# Mutating a nanobody against an ABM domain-containing protein

The target is an ABM domain-containing protein from unclassified Acidobacteriota: MFVRKVTTLLKPNSISKFSRLMEQEVIPMLRKQDGFQDELTFFDPSEDGVTGISLWDKASNAEIYSRETYPAVLEKLAVLIEGTPKVDTYETLNSTFHKSATTLAAVA

The starting binder is a 116-residue nanobody: QVQLVESGGGLVQPRGSLRLSCAASGFTFGIYMVSWYRQAPGKEREMVSTIFFLSGTKNYSDSVKGRFTISRDNAKNTVYLHMNSLKPEDTAVYYCNALTPYGQPWGQGTQVTVSS

Predicted starting complex, target first:
């Protein structure tokens, strides 16, 4: 499983607007991507920024997303963000999130 | 790999003007956006202006709105920062930063000094 982390500053008073834009527009785009597993978006109330973590079945699908779809996602966020987002990627060592996808299919 | 080189800094009088350049070289296709940042001595690096390459959307910090303009020349792979009505508070090293599919390079910076 492959992790894409994006950290960015937001314009003042933009947390609620960011959350709505993620829920209404960006997450639906993510759900259509091959290999997309999950999205977690969070913030520290003592800071002016947000972090989004997307989980992918493998690095190649995250790379396709980054190259082909993320530019459009970035443009939707442009009105809310301050500066250049920081993008990092990671391989997963341990997770309780997505081994359950196979387990859930077995239960159902 | 993308390399960024800033130029156009210098010493200028208050209310003067400068144009900074951020020239991109190497594998420049797929750049998503470029931001100008600045860092004055003893201060944190702060955002100045951003241009998004797909839409051409431009953002400015409140401290520079109405005085600075960001623009892009695709043929030269260069982003400009046009700075007008300069103030001593604008004195800093100015850096450009790009977001690309392959990384987020920084330039080396160019010094802008506005005499007091």
């Amino acid at each position: 499983m492959f992790v894409r982390k994006v950290t960015t500053l937001l314009k003042p008073n933009s947390i609620s607007k960011f959350s709505r834009l993620m829920e209404q527009e960006v997450i639906p785009m993510l759900r259509k991507q091959d290999g997309f597993q999950d999205e977690l978006t969070f913030f520290d109330p003592s800071e002016d920024g947000v972090t989004g973590i997307s989980l992918w079945d493998k690095a190649s699908n995250a790379e396709i997303y980054s190259r082909e779809t993320y530019p459009a996602v970035l443009e939707k966020l442009a009105v809310l963000i301050e500066g250049t987002p920081k993008v990092d990627t990671y391989e997963t060592l341990n997770s309780t999130f997505h081994k359950s996808a196979t387990t859930l299919a077995a239960v159902a | 790999q993308v390399q960024l080189v800033e130029s156009g800094g210098g010493l200028v009088q208050p209310r003067g003007s400068l144009r900074l350049s951020c020239a991109a070289s190497g594998f420049t296709f797929g750049i998503y956006m470029v931001s100008w940042y600045r860092q004055a001595p003893g201060k944190e690096r702060e955002m100045v202006s951003t241009i998004f390459f797909l839409s051409g959307t431009k953002n400015y910090s409140d401290s520079v709105k109405g005085r600075f303009t960001i623009s892009r020349d695709n043929a030269k792979n260069t982003v400009y920062l046009h700075m007008n009505s300069l103030k001593p508070e604008d004195t800093a090293v100015y850096y450009c930063n790009a977001l690309t599919p392959y990384g987020q390079p920084w330039g080396q910076g160019t010094q802008v000094t506005v005499s007091s």

The site on the target spans a helical stretch from Ser66 to Val79, a loop from Ile81 to Pro85, and strand residues Lys86 and Val87, with Lys11 nearby. Numbering is sequential along each chain and follows no antibody scheme.

All structures and effects here are computed, and none is measured by experiment. Each mutant is built on and compared with the baseline, meaning the best design so far.

## 1. Glycine 30 to asparagine

The binder's Gly30, in CDR1, has no stable contact with the target. With asparagine, predicted binding holds steady. Asn30 makes no stable contact either, which probably explains the indifference, and glycine stays.

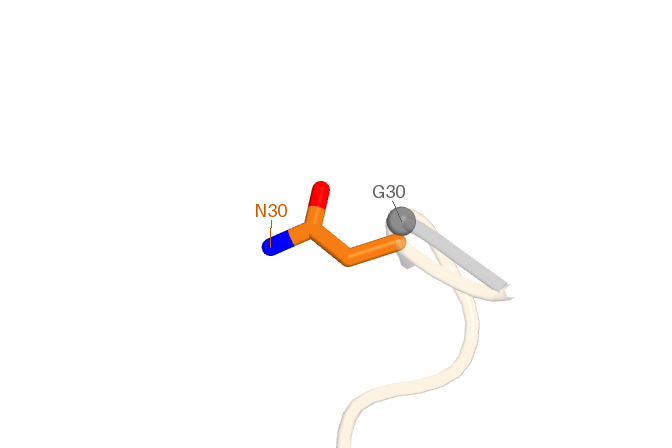
Glycine 30 to asparagine, with the old residue gray and the new orange; target residues, blue in close-ups, are too distant to appear here. The close-ups each come from a single predicted structure, whose polar contacts are dashed; a bond that most other predictions lack is treated as absent in the text.

## 2. Serine 35 to isoleucine

Ser35 in CDR1 hydrogen-bonds to target Thr84. The mutant is predicted to bind far less strongly than the baseline, and no reliable pose emerges. Isoleucine cannot make that bond, and its branched bulk probably crowds the target loop.

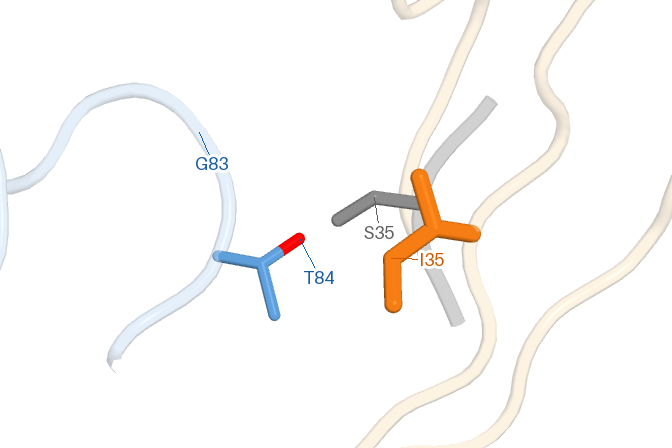
Serine 35 to isoleucine, beside target Gly83 and Thr84.

## 3. Tyrosine 32 to phenylalanine

Tyr32 in CDR1 hydrogen-bonds to the backbone of target Ser66 and rests against Tyr70, Pro71 and Leu74. The phenylalanine mutant is expected to bind worse. Its ring keeps all three packing partners, and binder Ser35 gains a bond to the target Thr84 backbone. The likely cost is therefore the missing hydroxyl and its bond to Ser66.

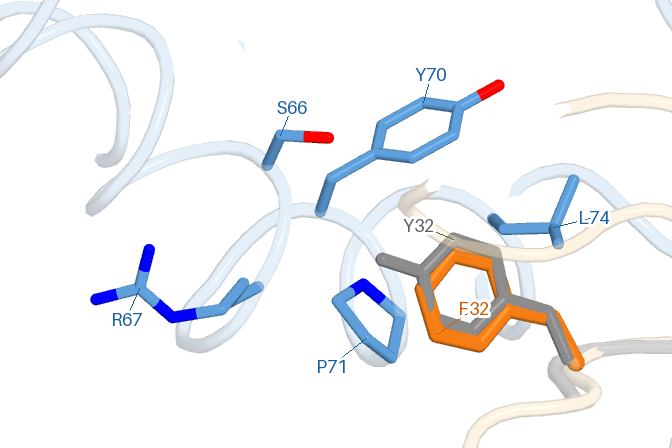
Tyrosine 32 to phenylalanine, with target Ser66, Tyr70, Pro71 and Leu74.

## 4. Methionine 33 to glycine and glutamine 104 to tyrosine

Met33 in CDR1 lies against target Leu74, Thr84 and Pro85. Gln104 in CDR3 hydrogen-bonds to the backbone of target Pro85 and Val87 and touches Lys86. The computed change in binding is a large decrease, with no dependable pose. Glycine may leave a cavity, and tyrosine cannot reproduce an amide's bonding, but the two effects cannot be separated.

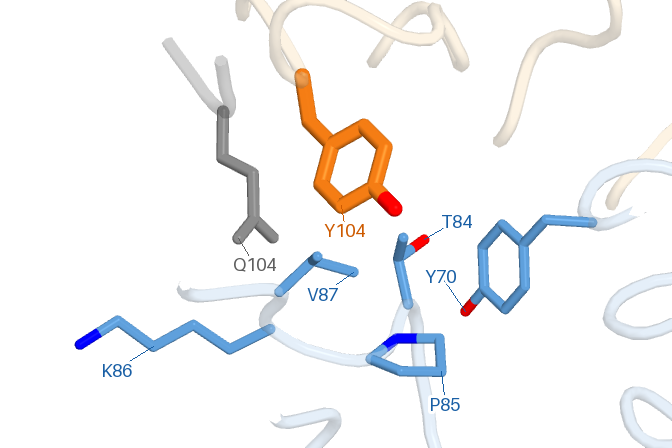
Glutamine 104 to tyrosine, with target Pro85, Lys86 and Val87.

## 5. Leucine 54 to threonine

Leu54 in CDR2 leans on target Glu75 and hydrogen-bonds to it through its own backbone. With threonine, modelled binding drops sharply. Thr54 still touches Glu75, but the backbone bond is gone. A side chain that branches so near the main chain may disturb the loop geometry that bond needs.

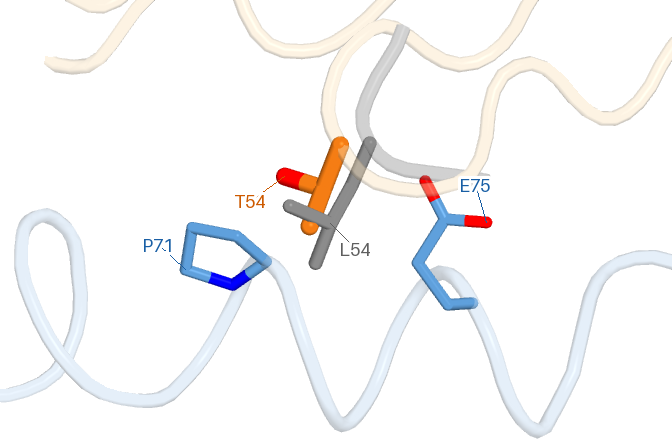
Leucine 54 to threonine, near target Pro71 and Glu75.

## 6. Tyrosine 32 to isoleucine

Binder Tyr32 offers its hydroxyl to target Ser66 and its ring to Tyr70, Pro71 and Leu74. With isoleucine, the nanobody is predicted to bind much less strongly than the baseline. It cannot be placed reliably, plausibly because both the bond and the flat packing surface are removed.

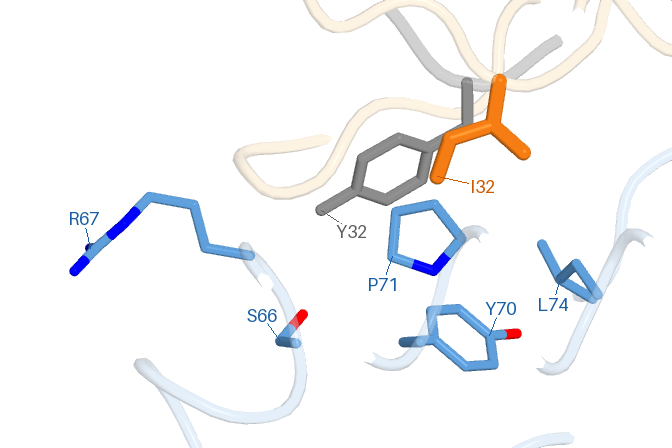
Tyrosine 32 to isoleucine, with target Ser66, Tyr70, Pro71 and Leu74.

## 7. Tyrosine 32 to valine

Valine now replaces the same binder tyrosine, which spans target Ser66 to Leu74. This mutant is expected to bind far worse, and it also lacks a trustworthy pose. Together, the three substitutions suggest that the ring and the hydroxyl each contribute, and that hydrophobicity alone is insufficient.

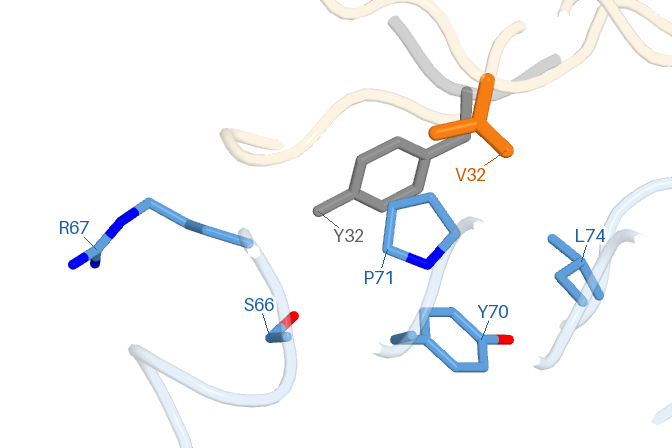
Tyrosine 32 to valine, with target Ser66, Tyr70, Pro71 and Leu74.

## 8. Proline 101 to alanine and glutamine 104 to asparagine

In CDR3, Pro101 has no lasting target contact, while Gln104 bonds to the backbone of target Pro85 and Val87. The predicted effect is an increase in binding, and both mutations join the baseline.

Asn104 keeps both backbone bonds with a shorter side chain, and Ala101 grazes target Ser66 and Arg67. Binder Leu99 now settles against target Leu74, Pro85 and Val87, although binder Tyr32 leaves Leu74 and binder Asn97 loses its bond to target Thr84. A shorter amide or a less rigid loop could draw CDR3 closer, but neither mutation can be credited alone.

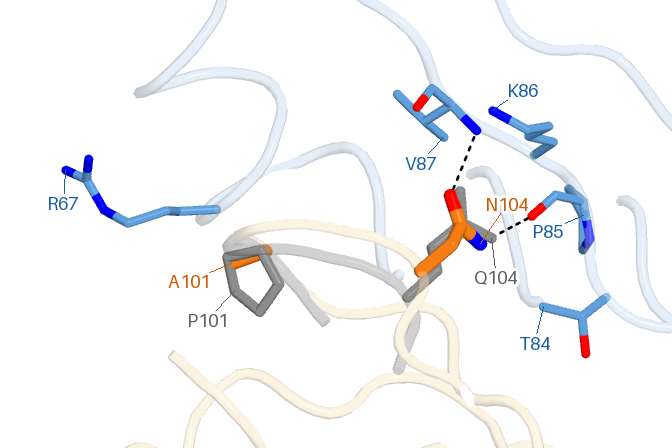
Proline 101 to alanine and glutamine 104 to asparagine, with target Arg67, Pro85, Lys86 and Val87.

## 9. Asparagine 97 to methionine

Asn97 in CDR3 sits against target Thr84. With methionine, computed binding falls steeply. Met97 still touches Thr84, and binder Tyr37 gains a bond to that residue. However, binder Met47 loses target Glu82, and binder Asn59 loses its bond to target Lys11. The longer side chain may shift the nanobody enough to loosen that edge.

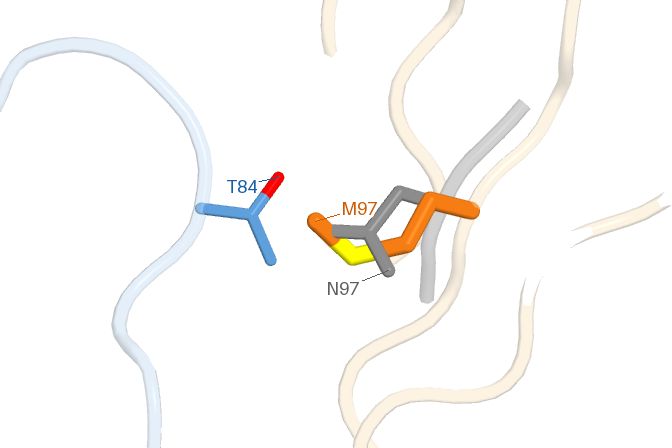
Asparagine 97 to methionine, beside target Thr84.

## 10. Leucine 54 to tryptophan and alanine 98 to asparagine

Binder Leu54 has packing and a backbone bond with target Glu75, while Ala98 in CDR3 only brushes target Thr84. The mutant is predicted to bind far less strongly than the baseline. With no credible pose, the cause is uncertain, though either larger side chain could crowd its surroundings.

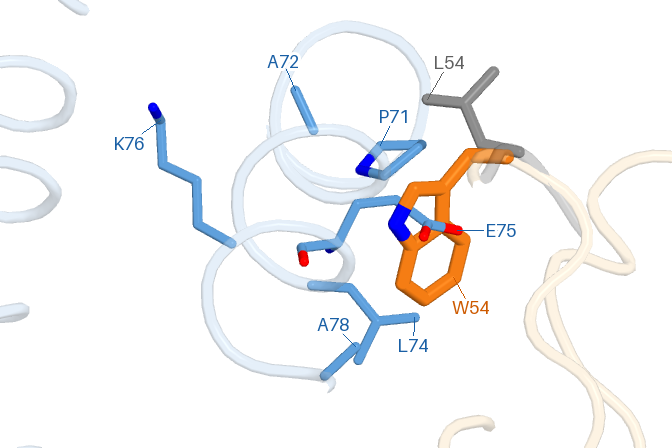
Leucine 54 to tryptophan, laid onto the earlier design's pose, near target Pro71, Ala72 and Glu75.

## 11. Phenylalanine 53 to valine

Phe53 in CDR2 makes only glancing contact with target Glu75. The valine mutant is expected to bind much worse. Val53 touches Glu75 just as lightly, and binder Leu99 even gains target Tyr70, so the contacts do not explain the result. The ring may support the shape of CDR2.

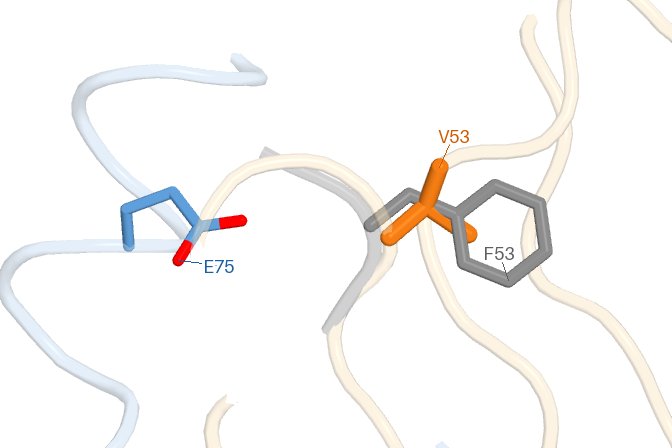
Phenylalanine 53 to valine, near target Glu75.

## 12. Leucine 54 to arginine

Binder Leu54 has just one target partner, Glu75. With arginine, the modelled change is a gain in binding, and the mutation is carried forward.

Arg54 keeps the packing and backbone bond with Glu75 and also reaches target Pro71, while binder Leu99 picks up target Tyr70. A long, flexible side chain probably lies well along the helix. Its positive charge may also suit Glu75, although no salt bridge appears in this mutant.

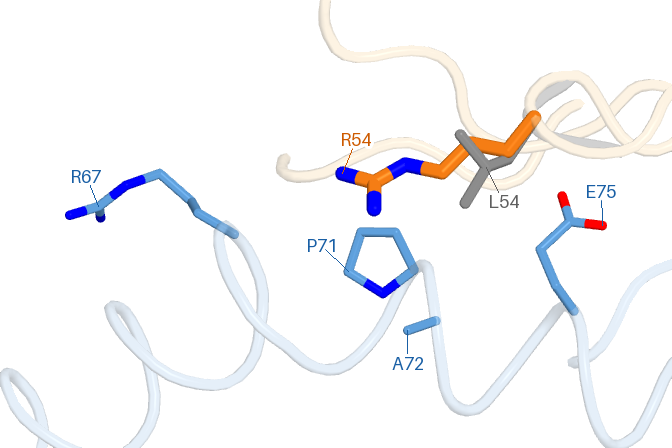
Leucine 54 to arginine, with target Pro71, Ala72 and Glu75.

## 13. Threonine 57 to phenylalanine

Thr57 in CDR2 touches target Ala78. With phenylalanine, predicted binding rises, and this becomes the baseline. Phe57 covers both Ala78 and Val79 of the target, so the likely gain is more buried nonpolar surface at the end of the helix.

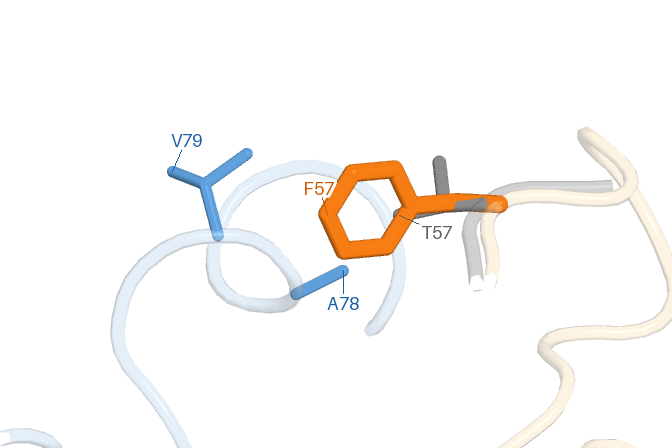
Threonine 57 to phenylalanine, beside target Ala78 and Val79.

## 14. Phenylalanine 52 to isoleucine and leucine 99 to phenylalanine

Phe52 in CDR2 contacts target Leu74, Glu75, Ala78 and Ile81. Leu99 in CDR3 contacts target Tyr70, Leu74, Pro85 and Val87. The mutant is computed to bind far more weakly than the baseline.

Ile52 retains only Ala78, whereas Phe99 keeps its partners and adds target Thr84. Binder Arg54 trades its backbone bond to target Glu75 for a salt bridge, and binder Ser55 loses its bond to the same glutamate. Poorer seating of CDR2 is a plausible cause, though either mutation could contribute.

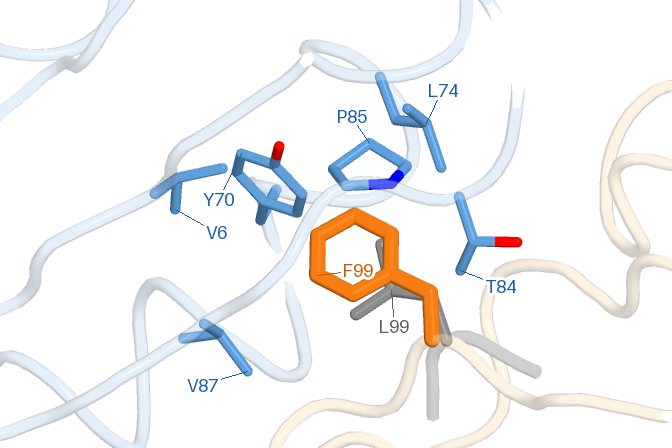
Leucine 99 to phenylalanine, with target Tyr70, Leu74, Thr84, Pro85 and Val87.

## 15. Phenylalanine 52 to tyrosine

Binder Phe52 nestles among target Leu74, Glu75, Ala78 and Ile81. The tyrosine mutant is expected to bind about as well. Tyr52 keeps all but Ile81 and adds no hydrogen bond to the target, suggesting that the ring does the work. The baseline keeps phenylalanine.

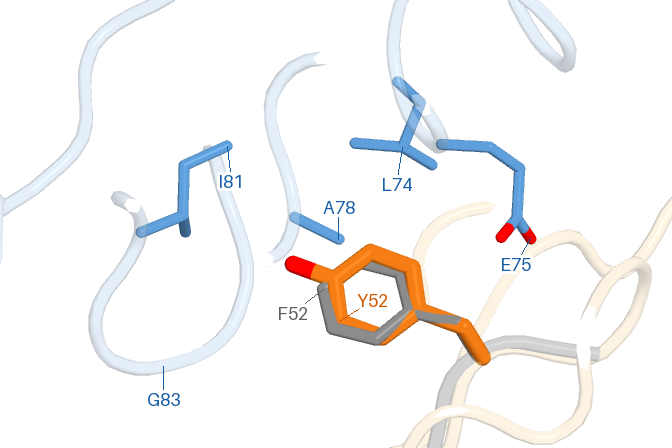
Phenylalanine 52 to tyrosine, with target Leu74, Glu75, Ala78 and Ile81.

## 16. Arginine 54 to aspartate

In the current baseline, binder Arg54 lies along target Pro71, Ala72 and Glu75, with its backbone bonded to Glu75. The predicted effect of aspartate is a decrease in binding. Asp54 keeps the bond but loses Pro71 and Ala72, and it puts a negative charge beside Glu75. Repulsion and shorter reach probably both count.

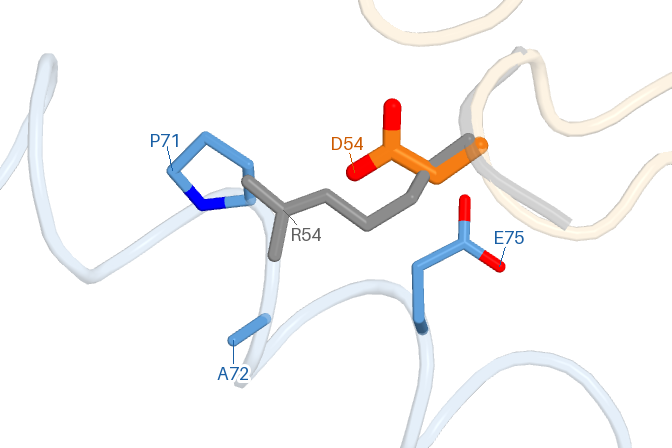
Arginine 54 to aspartate, with target Pro71, Ala72 and Glu75.

## 17. Leucine 99 to asparagine

Binder Leu99 covers the patch formed by target Tyr70, Leu74, Pro85 and Val87. With asparagine, modelled binding drops. Asn99 touches and hydrogen-bonds to Tyr70 but gives up the rest. The new bond apparently does not repay the lost hydrophobic packing.

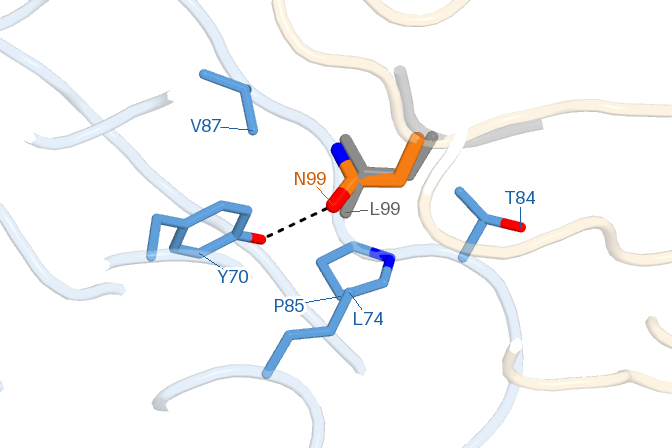
Leucine 99 to asparagine, with target Tyr70, Leu74, Pro85 and Val87.

## 18. Tyrosine 32 to histidine and leucine 99 to asparagine

Binder Tyr32 bonds to the target Ser66 backbone and touches Tyr70 and Pro71, while binder Leu99 fills the adjoining nonpolar patch. This pair is predicted to bind far less strongly than the baseline.

His32 keeps the ring contacts without the Ser66 bond, and Asn99 has only a bond to the target Pro85 backbone. The drop exceeds that for Asn99 alone, suggesting that histidine adds its own cost.

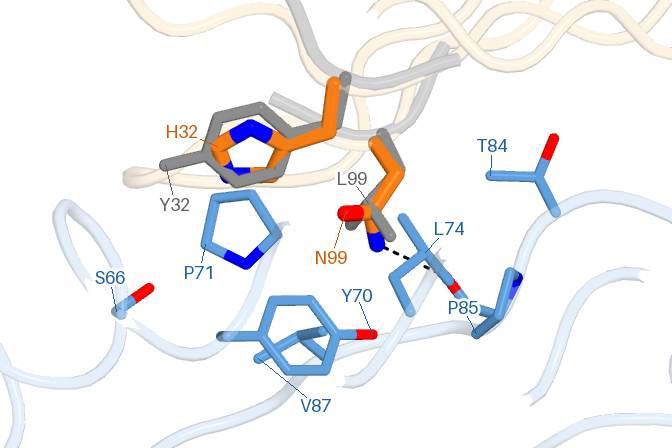
Tyrosine 32 to histidine and leucine 99 to asparagine, with target Ser66, Tyr70, Pro71 and Pro85.

## 19. Phenylalanine 53 to alanine

Binder Phe53 just skims target Glu75. The alanine mutant is expected to bind worse. Ala53 skims it too, so the contacts again give no explanation. Both replacements fit a structural role for the ring. Valine's larger penalty might reflect its branching, though it comes from a different baseline.

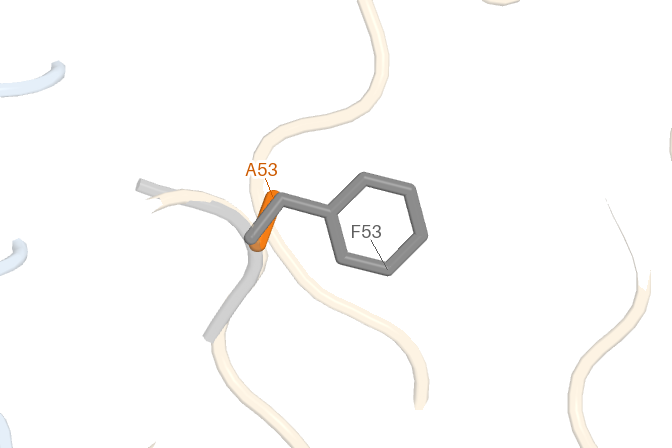
Phenylalanine 53 to alanine, with no target residue near enough to draw.

## What this target wants from a binder

The best design is mutant 13: QVQLVESGGGLVQPRGSLRLSCAASGFTFGIYMVSWYRQAPGKEREMVSTIFFRSGFKNYSDSVKGRFTISRDNAKNTVYLHMNSLKPEDTAVYYCNALTAYGNPWGQGTQVTVSS

It carries leucine 54 to arginine, threonine 57 to phenylalanine, proline 101 to alanine and glutamine 104 to asparagine. It is predicted to bind far better than the starting nanobody, and its interface is modelled with confidence.

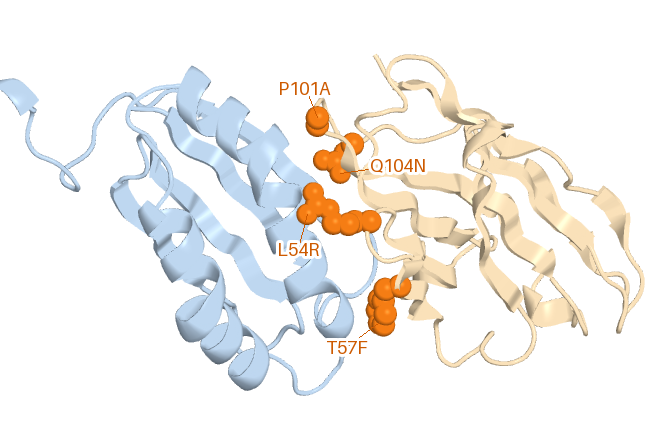
The final complex, with the target pale blue, the binder pale orange and the side chains that differ from the start as orange spheres.

Along the target helix, the predictions favor aromatic binder residues: tyrosine at 32, whose hydroxyl reaches the Ser66 backbone, phenylalanine or tyrosine at 52, and phenylalanine at 57. Near target Glu75 they favor arginine at binder position 54, with Ser55 supplying another hydrogen bond. Phe53 is preferred despite its slight contact.

Between the helix and the strand, the modelled interface relies on the nonpolar binder residues Met33 and Leu99. Compact polar side chains are favored at binder 35 and 97, which join Tyr37 around target Thr84. Binder Asn104, favored together with Ala101, bonds to the backbone of target Pro85 and Val87.

The predictions argue against bulky nonpolar replacements at binder 35 or 97, threonine or aspartate at 54, asparagine at 99, and removing the ring at 32 or 53.